# A minibinder against glycine cleavage system protein H

The binder covers a surface with two main parts: a stretch running from a strand through a short loop into another strand, and the target's C-terminal end, where a helix gives way to a tail. The target is glycine cleavage system protein H from Chloroflexota, and the binder is a helical protein of 68 residues. All structures and binding outcomes here are computed predictions; none has been measured.

Target sequence: MSNIQEFKIGADYYTIPADRFYGREDHMWALYDHATGNVTIGMDALGLAALGDLAYVSLQPVGTTVSRGETLGTLEAAKMTGDLTSPISGEIVERNDLTIRNPALVNEETYTNGWLVIIKPSDWESESKQLVSTDELPVWVESELTRYRQQGWID

Starting binder: MMPSFEEKLRYQLAKLPDGDPYKAVFREIAEEYFEAMAQVDSEEAQAEIRMLFRRKFREAERKYGYGR

Modelled complex:
Amino acid sequence: MSNIQEFKIGADYYTIPADRFYGREDHMWALYDHATGNVTIGMDALGLAALGDLAYVSLQPVGTTVSRGETLGTLEAAKMTGDLTSPISGEIVERNDLTIRNPALVNEETYTNGWLVIIKPSDWESESKQLVSTDELPVWVESELTRYRQQGWID
Amino acid sequence: MMPSFEEKLRYQLAKLPDGDPYKAVFREIAEEYFEAMAQVDSEEAQAEIRMLFRRKFREAERKYGYGR
Repeated sequence: MSNIQEFKIGADYYTIPADRFYGREDHMWALYDHATGNVTIGMDALGLAALGDLAYVSLQPVGTTVSRGETLGTLEAAKMTGDLTSPISGEIVERNDLTIRNPALVNEETYTNGWLVIIKPSDWESESKQLVSTDELPVWVESELTRYRQQGWID
Repeated sequence: MMPSFEEKLRYQLAKLPDGDPYKAVFREIAEEYFEAMAQVDSEEAQAEIRMLFRRKFREAERKYGYGR
């Protein structure tokens, strides 16, 4: 059962579920599925707020092997283009065709229907320790909100 | 990797059509931003300028009917 946490800065609220891990700098979330051992990947709300509305998403094909920090694909948003960075190493076993056809789904439902890829991880046990865990989440989110505001990426 | 405030400004300016009156307005605000940034070298002062100019750009966007 996800433990939803909301964080406020200025007049804005950010939902950051506590049921998954987060890439510290890339703001990609990683949700481990104990039944399959696979990991679903998407973008967190802070990263999306900084990019704005997505107009285009291109994802690496199923079967691609990525290392942690390598690109899962590219995006075009209202204020920038950029790379989708993988928070973990493994093989892409599924892409979300709904988000490719309708990138706005990422902005609207990032933690549910707006996921990007599913990865079969090569070393989840080791790599997940480098992600933001539930215990670290409040401190990390507050620090990132402050940093994002100071960089001019959010209000 | 998150683009810098300056990279986002350059991207947005390049995408604006040359005939769009908003492009000249955007360029003027961006020039003010770079002038202000050239006057300071502390992280705190730079952050204040980014926050101020984010508001200035948003006000211009609203005035000319541009989205976020």

The binder's N-terminal loop and helix 1 lie against the target's Ala50, its Glu76 to Thr81 stretch, and its Gly152 and Trp153. Binder helix 3 follows the target's C-terminal end, from Arg149 to Asp155. Each round makes one or more swaps in the best design so far and is compared with that design.

## The N-terminal loop and helix 1

Round 1 makes the swap Pro3Leu, and predicted binding is much weaker. In the binder's opening loop, Pro3 rests against target Met80 and makes a backbone hydrogen bond to target Trp153. The leucine variant cannot be placed reliably on the target. Proline restricts the backbone, so it may hold the loop in a shape that suits both contacts. Pro3 stays.

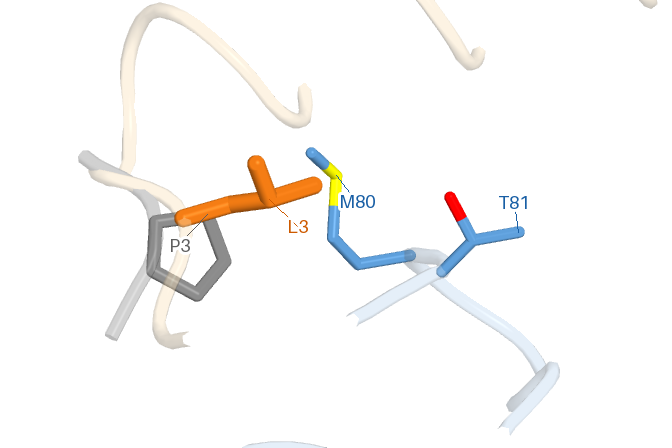
Pro3Leu near target Met80 and Thr81, with the variant overlaid on the earlier pose, the old side chain in gray, the new one in orange and target residues in blue. Here and below, any dashes link polar atoms that lie close in one sampled model; the text counts only contacts that most of the models share.

Round 2 combines Tyr11Phe/Ala47Glu, and the predicted effect is negative. Phenylalanine keeps the tyrosine's contacts with target Lys79, Met80 and Thr81 but, lacking a hydroxyl, loses the hydrogen bond to Glu76. On helix 3, Glu47 touches target Gln150 as alanine did, while binder Met51 loses contact with target Arg149. Either swap could be responsible, and neither is kept.

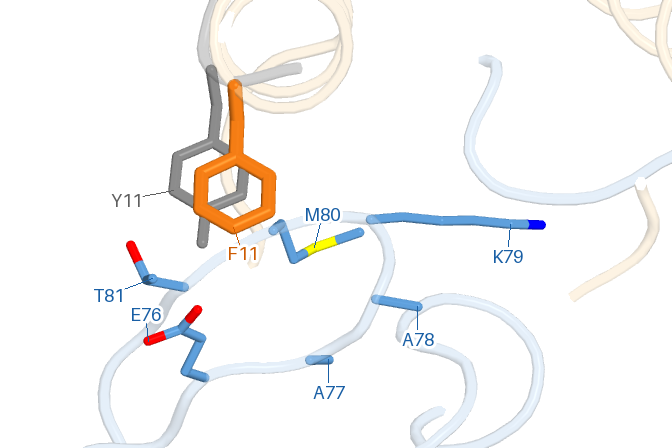
Tyr11Phe beside target residues Glu76 through Thr81.

In round 3, Phe5Met is predicted to be harmful. Both side chains lie against target Gly152, but with methionine, binder Arg54 loses its hydrogen bonds to the backbone of target Gly152 and Trp153. A flat ring may support this part of the tail better than a flexible chain does, and Phe5 is retained.

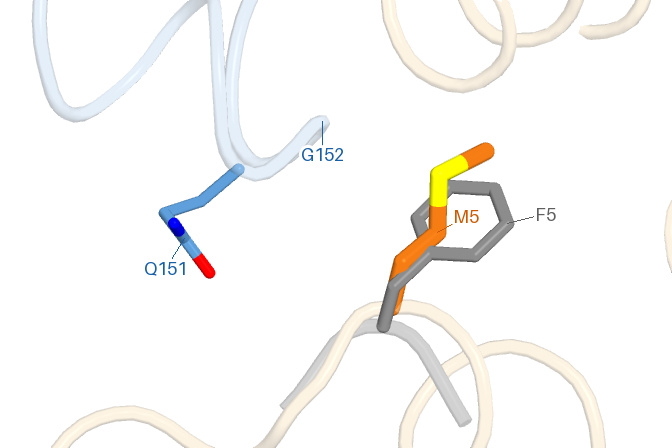
Phe5Met with target Gln151 and Gly152.

Round 4 tries Glu7Leu, and predicted affinity is far lower. Glu7, in helix 1, has no lasting contact with the target, yet the leucine variant yields no dependable model of the complex. The contacts do not explain this, and the swap is dropped.

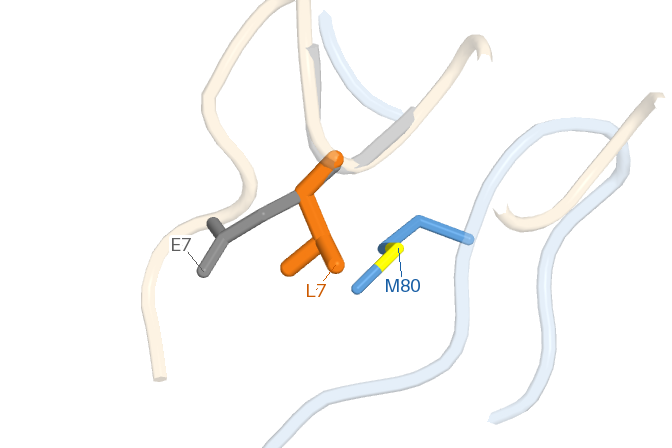
Glu7Leu near target Met80, with the variant superimposed on the earlier pose.

With Tyr11Arg in round 5, predicted binding is sharply reduced. The tyrosine ring lies across target Lys79, Met80 and Thr81, whereas the arginine variant finds no convincing position on the target. Arginine could in principle pair with target Glu76, but it gives up the ring and brings positive charge toward Lys79, which may be why it suits the site poorly. Tyr11 remains.

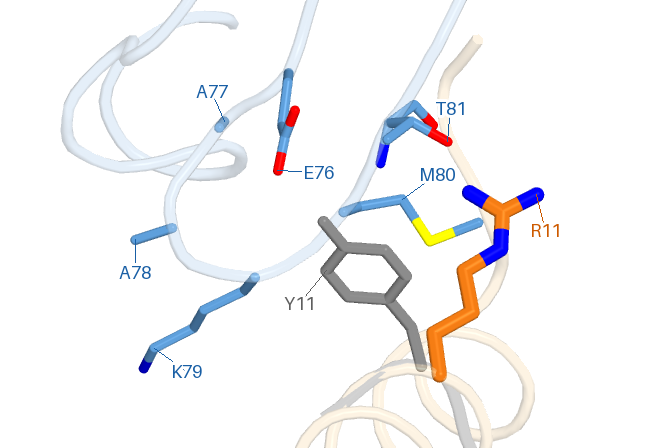
Tyr11Arg beside target Glu76 through Thr81, with the variant overlaid on the earlier pose.

## Along helices 3 and 1

Round 6 introduces Glu61Asn, with a strongly negative predicted effect. Glu61, on helix 3, only grazes target Lys79, and with asparagine the binder's placement becomes uncertain. So light a contact hardly explains the loss, although an acid may help offset the positive charge where target Lys79 approaches binder Arg54. The glutamate is kept.

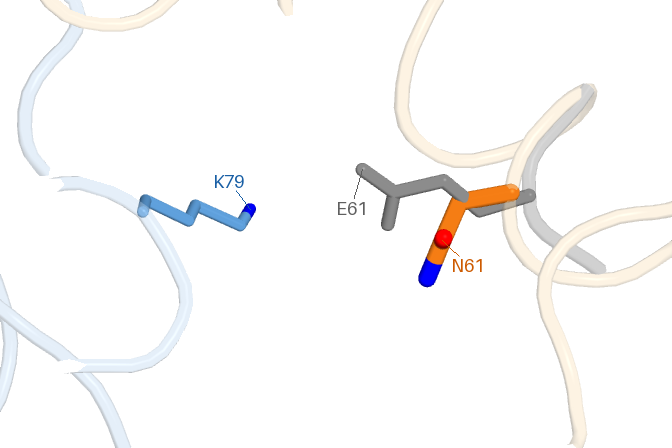
Glu61Asn near target Lys79, with the variant superimposed on the earlier pose.

Glu7Asp, in round 7, leaves predicted binding essentially unchanged. Neither acid makes a persistent contact with the target. Taken with the leucine result, this suggests that charge or polarity matters more than length here, perhaps for the binder's own helix. The best design so far keeps Glu7.

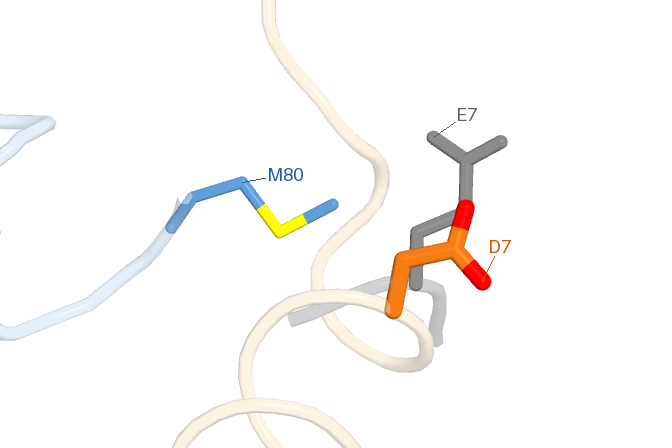
Glu7Asp near target Met80.

Round 8 tests Ala47Phe, and predicted binding is far weaker. The alanine's methyl group sits against target Gln150, and the model with phenylalanine gives no trustworthy arrangement of the two proteins. A large ring probably lacks room where helix 3 meets the target's helix, so Ala47 stays.

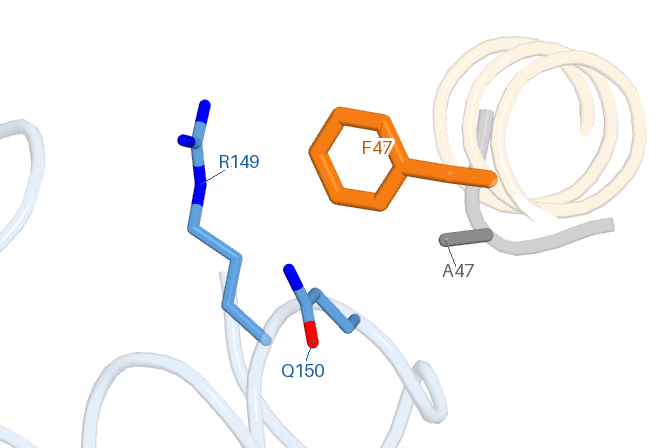
Ala47Phe with target Arg149 and Gln150.

## Around the target's C-terminal tail

In round 9 the swap is Lys8Arg, and predicted binding is improved. Lys8, on helix 1, hydrogen-bonds to the backbone of target Ala50 and leans on Lys79 and Met80. Arginine keeps that hydrogen bond but rests against Trp153 instead. Contact between its flat guanidinium group and the indole ring is a plausible source of the gain.

The gain comes even though binder Tyr11 loses its hydrogen bond to target Glu76, and binder Arg54 loses those to the backbone of target Gly152 and Trp153. Those bonds are therefore unlikely to be essential, or to explain rounds 2 and 3 by themselves. The Arg8 variant becomes the best design so far.

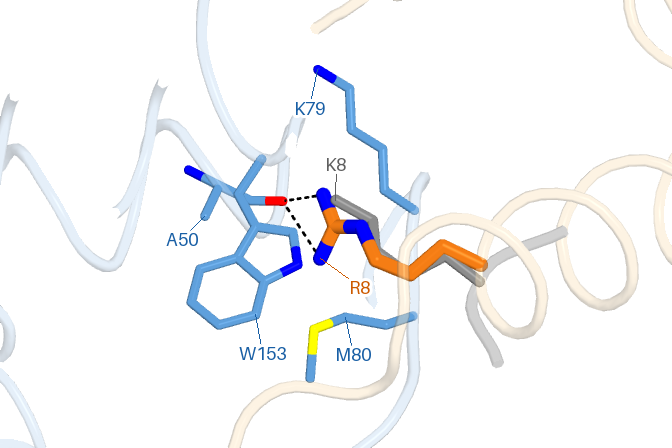
Lys8Arg among target Ala50, Lys79, Met80 and Trp153.

Round 10 makes Phe5Tyr, and predicted affinity is much lower. The ring still lies against target Gly152, and binder Arg50 now touches that residue too. Meanwhile, binder Arg8 comes up against target Lys79, bringing like charges together. That repulsion may contribute, since the ring's own contact shows no obvious defect. The swap is not carried forward.

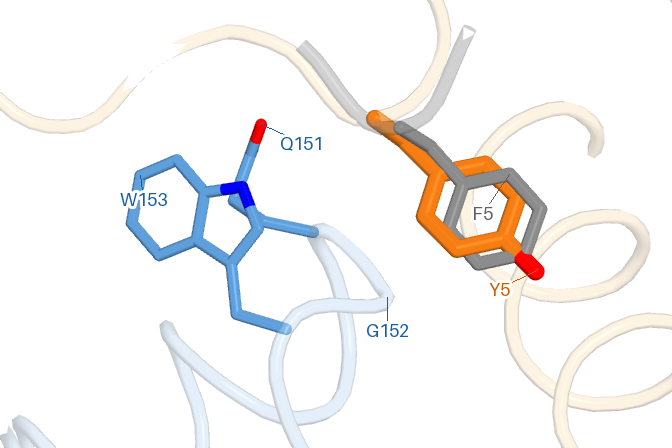
Phe5Tyr with target Gln151, Gly152 and Trp153.

For Met51Gln in round 11, the predicted effect is positive. Met51, on helix 3, lies against target Arg149 and Gln150. Glutamine keeps the Arg149 contact, trades Gln150 for Asp155, and hydrogen-bonds to the backbone of Arg149 and Ile154. Its amide can both donate and accept hydrogen bonds, which probably suits the exposed backbone where the target's helix ends.

Nearby, binder Arg50 gains contact with target Gly152, and binder Arg54 recovers its hydrogen bond to that residue's backbone. Binder Tyr11 loses a hydrogen bond it had been making to the backbone of target Ala77, and binder Arg58 fits less closely against target Asp155. Gln51 joins Arg8 in the best design so far.

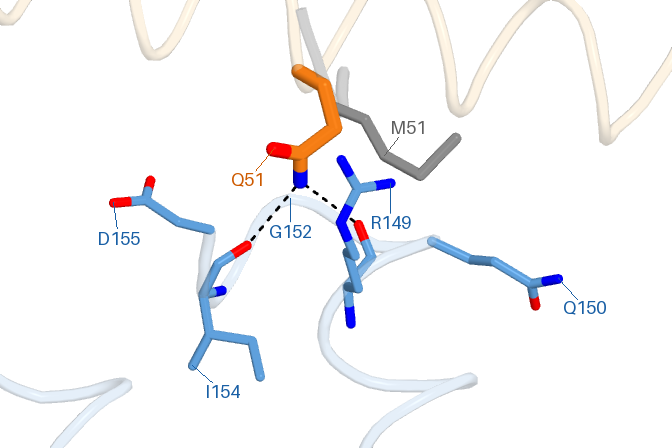
Met51Gln with target Arg149, Gln150, Gly152, Ile154 and Asp155.

Round 12 pairs Lys15Leu/Ala47Ser, which is predicted to be very harmful. Lys15, in helix 1, formed a salt bridge with target Glu76 in the starting design but by now only brushes Ala77 and Ala78; leucine makes no lasting contact. Ser47 touches target Gln150 just as alanine does. These small differences do not account for so large a loss, and the blame cannot be assigned to either swap. Both are discarded.

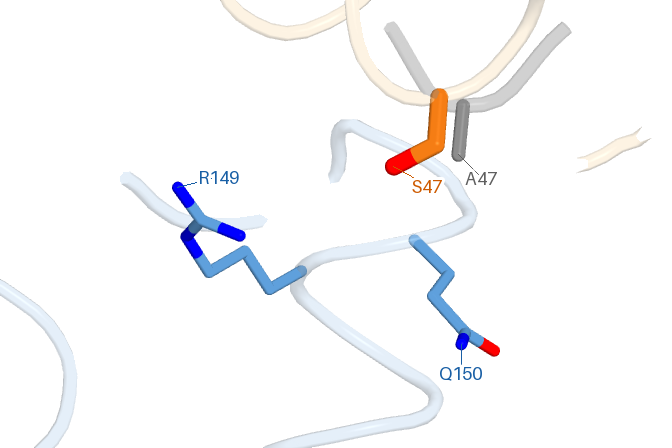
Ala47Ser with target Arg149 and Gln150.

Round 13 brings together Phe5Tyr/Arg8Met, and predicted binding is stronger. Tyr5 keeps the contact with target Gly152. Arg8 had been touching Trp153 and hydrogen-bonding to the backbone of Ala50, but it also sat close to the like charge of Lys79. Methionine gives up the hydrogen bond, removes the charge, and nestles against target Met80 and Trp153, both good partners for a flexible, nonpolar chain. Binder Tyr11 also regains its hydrogen bond to the backbone of target Ala77.

Tyr5 may be easier to accommodate once position 8 is neutral, which would fit round 10. However, Gln51 has also arrived since then, and Met8 is never tested alone, so the credit belongs to the pair. Both swaps enter the best design so far.

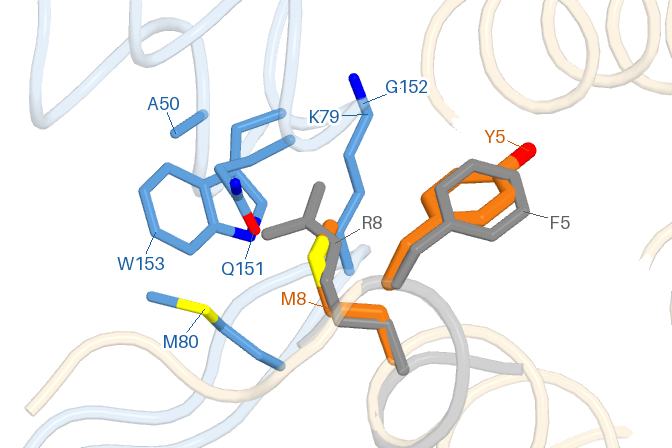
Arg8Met and Phe5Tyr among target Ala50, Lys79, Met80, Gln151, Gly152 and Trp153.

## The binder's loops and helices 2 and 1

Round 14 tries Leu16Ile, and predicted binding is about the same. This position, in the loop after helix 1, makes no regular contact with the target before or after the swap. Moving the branch point of the side chain seems to matter little, and Leu16 stays.

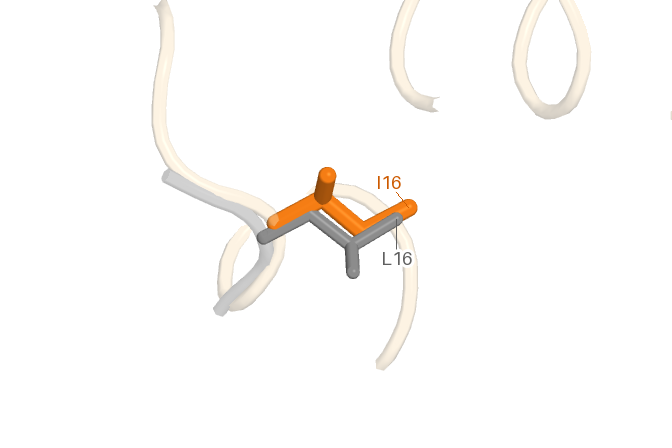
Leu16Ile, with no target residue close enough to be drawn.

In round 15, Tyr66Lys is predicted to be harmless, though it brings no gain. Neither residue holds a contact with the target from this loop near the binder's C-terminus, which may be why a ring can give way to a positive charge. The design keeps Tyr66.

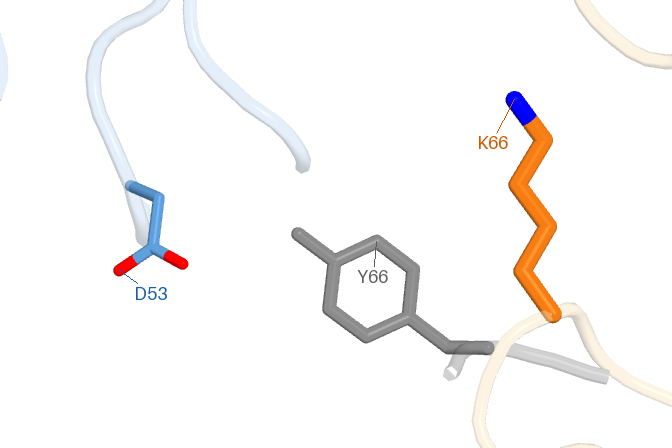
Tyr66Lys with target Asp53.

Glu31Asp, in round 16, has a roughly neutral predicted effect. The swap shortens an acidic side chain on helix 2 while preserving its charge, and neither form engages the target. It is not adopted.

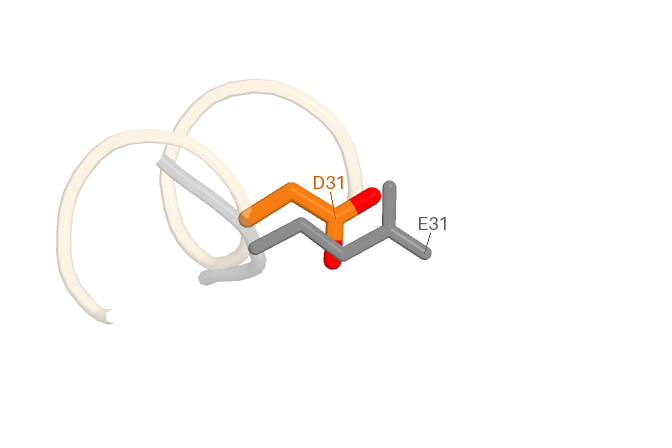
Glu31Asp, with no target residue within drawing range.

Round 17 makes Leu9Ile, and predicted affinity is essentially unchanged. Although it neighbors Met8 in helix 1, position 9 has no sustained contact with the target as either residue. The similar size and nonpolar character of isoleucine probably make it an easy substitute, but Leu9 is retained.

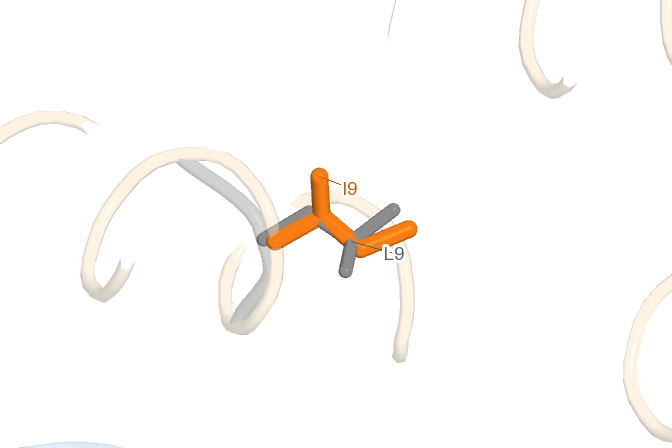
Leu9Ile, with no target residue near enough to be shown.

## The whole interface

The best design overall is the one from round 13, which differs from the start by Phe5Tyr/Lys8Met/Met51Gln. Its predicted binding is much stronger than that of the starting design, and its interface is modelled with confidence.

Final binder: MMPSYEEMLRYQLAKLPDGDPYKAVFREIAEEYFEAMAQVDSEEAQAEIRQLFRRKFREAERKYGYGR

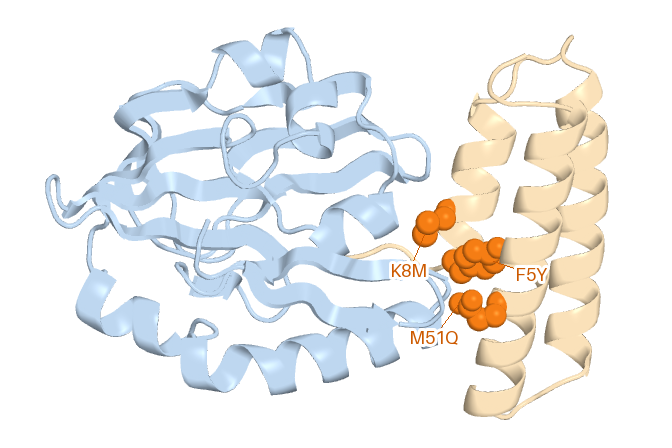
The final complex, with the target in pale blue, the binder in pale orange and the side chains that differ from the start as orange spheres.

## What this target wants from a binder

Around target Met80 and Trp153, the predictions favor proline at binder position 3 and a long side chain at position 8 that reaches the tryptophan. They favor a ring at position 5, over target Gly152, with the best combination being Tyr5 and a neutral Met8. Tyrosine is preferred at position 11, where it covers target Lys79 to Thr81 and can hydrogen-bond nearby. Binder Met2 and Gln12 add contacts on this side but are untested.

Along the target's C-terminal end, the predictions favor polar groups that meet exposed backbone, with glutamine at binder position 51 the clearest case. Binder Arg50 and Arg54 also hydrogen-bond to that backbone, and Arg54 and Arg58 form salt bridges with target Asp155, although these arginines are never varied. Alanine remains the best-supported choice at position 47, against target Gln150.

The predictions argue against a bulky ring at position 47, against giving up the acids at positions 7 and 61 despite their slight or absent contacts, and, more tentatively, against adding positive charge near target Lys79. They tolerate the swaps tried at positions 9, 16, 31 and 66, but show no advantage in them.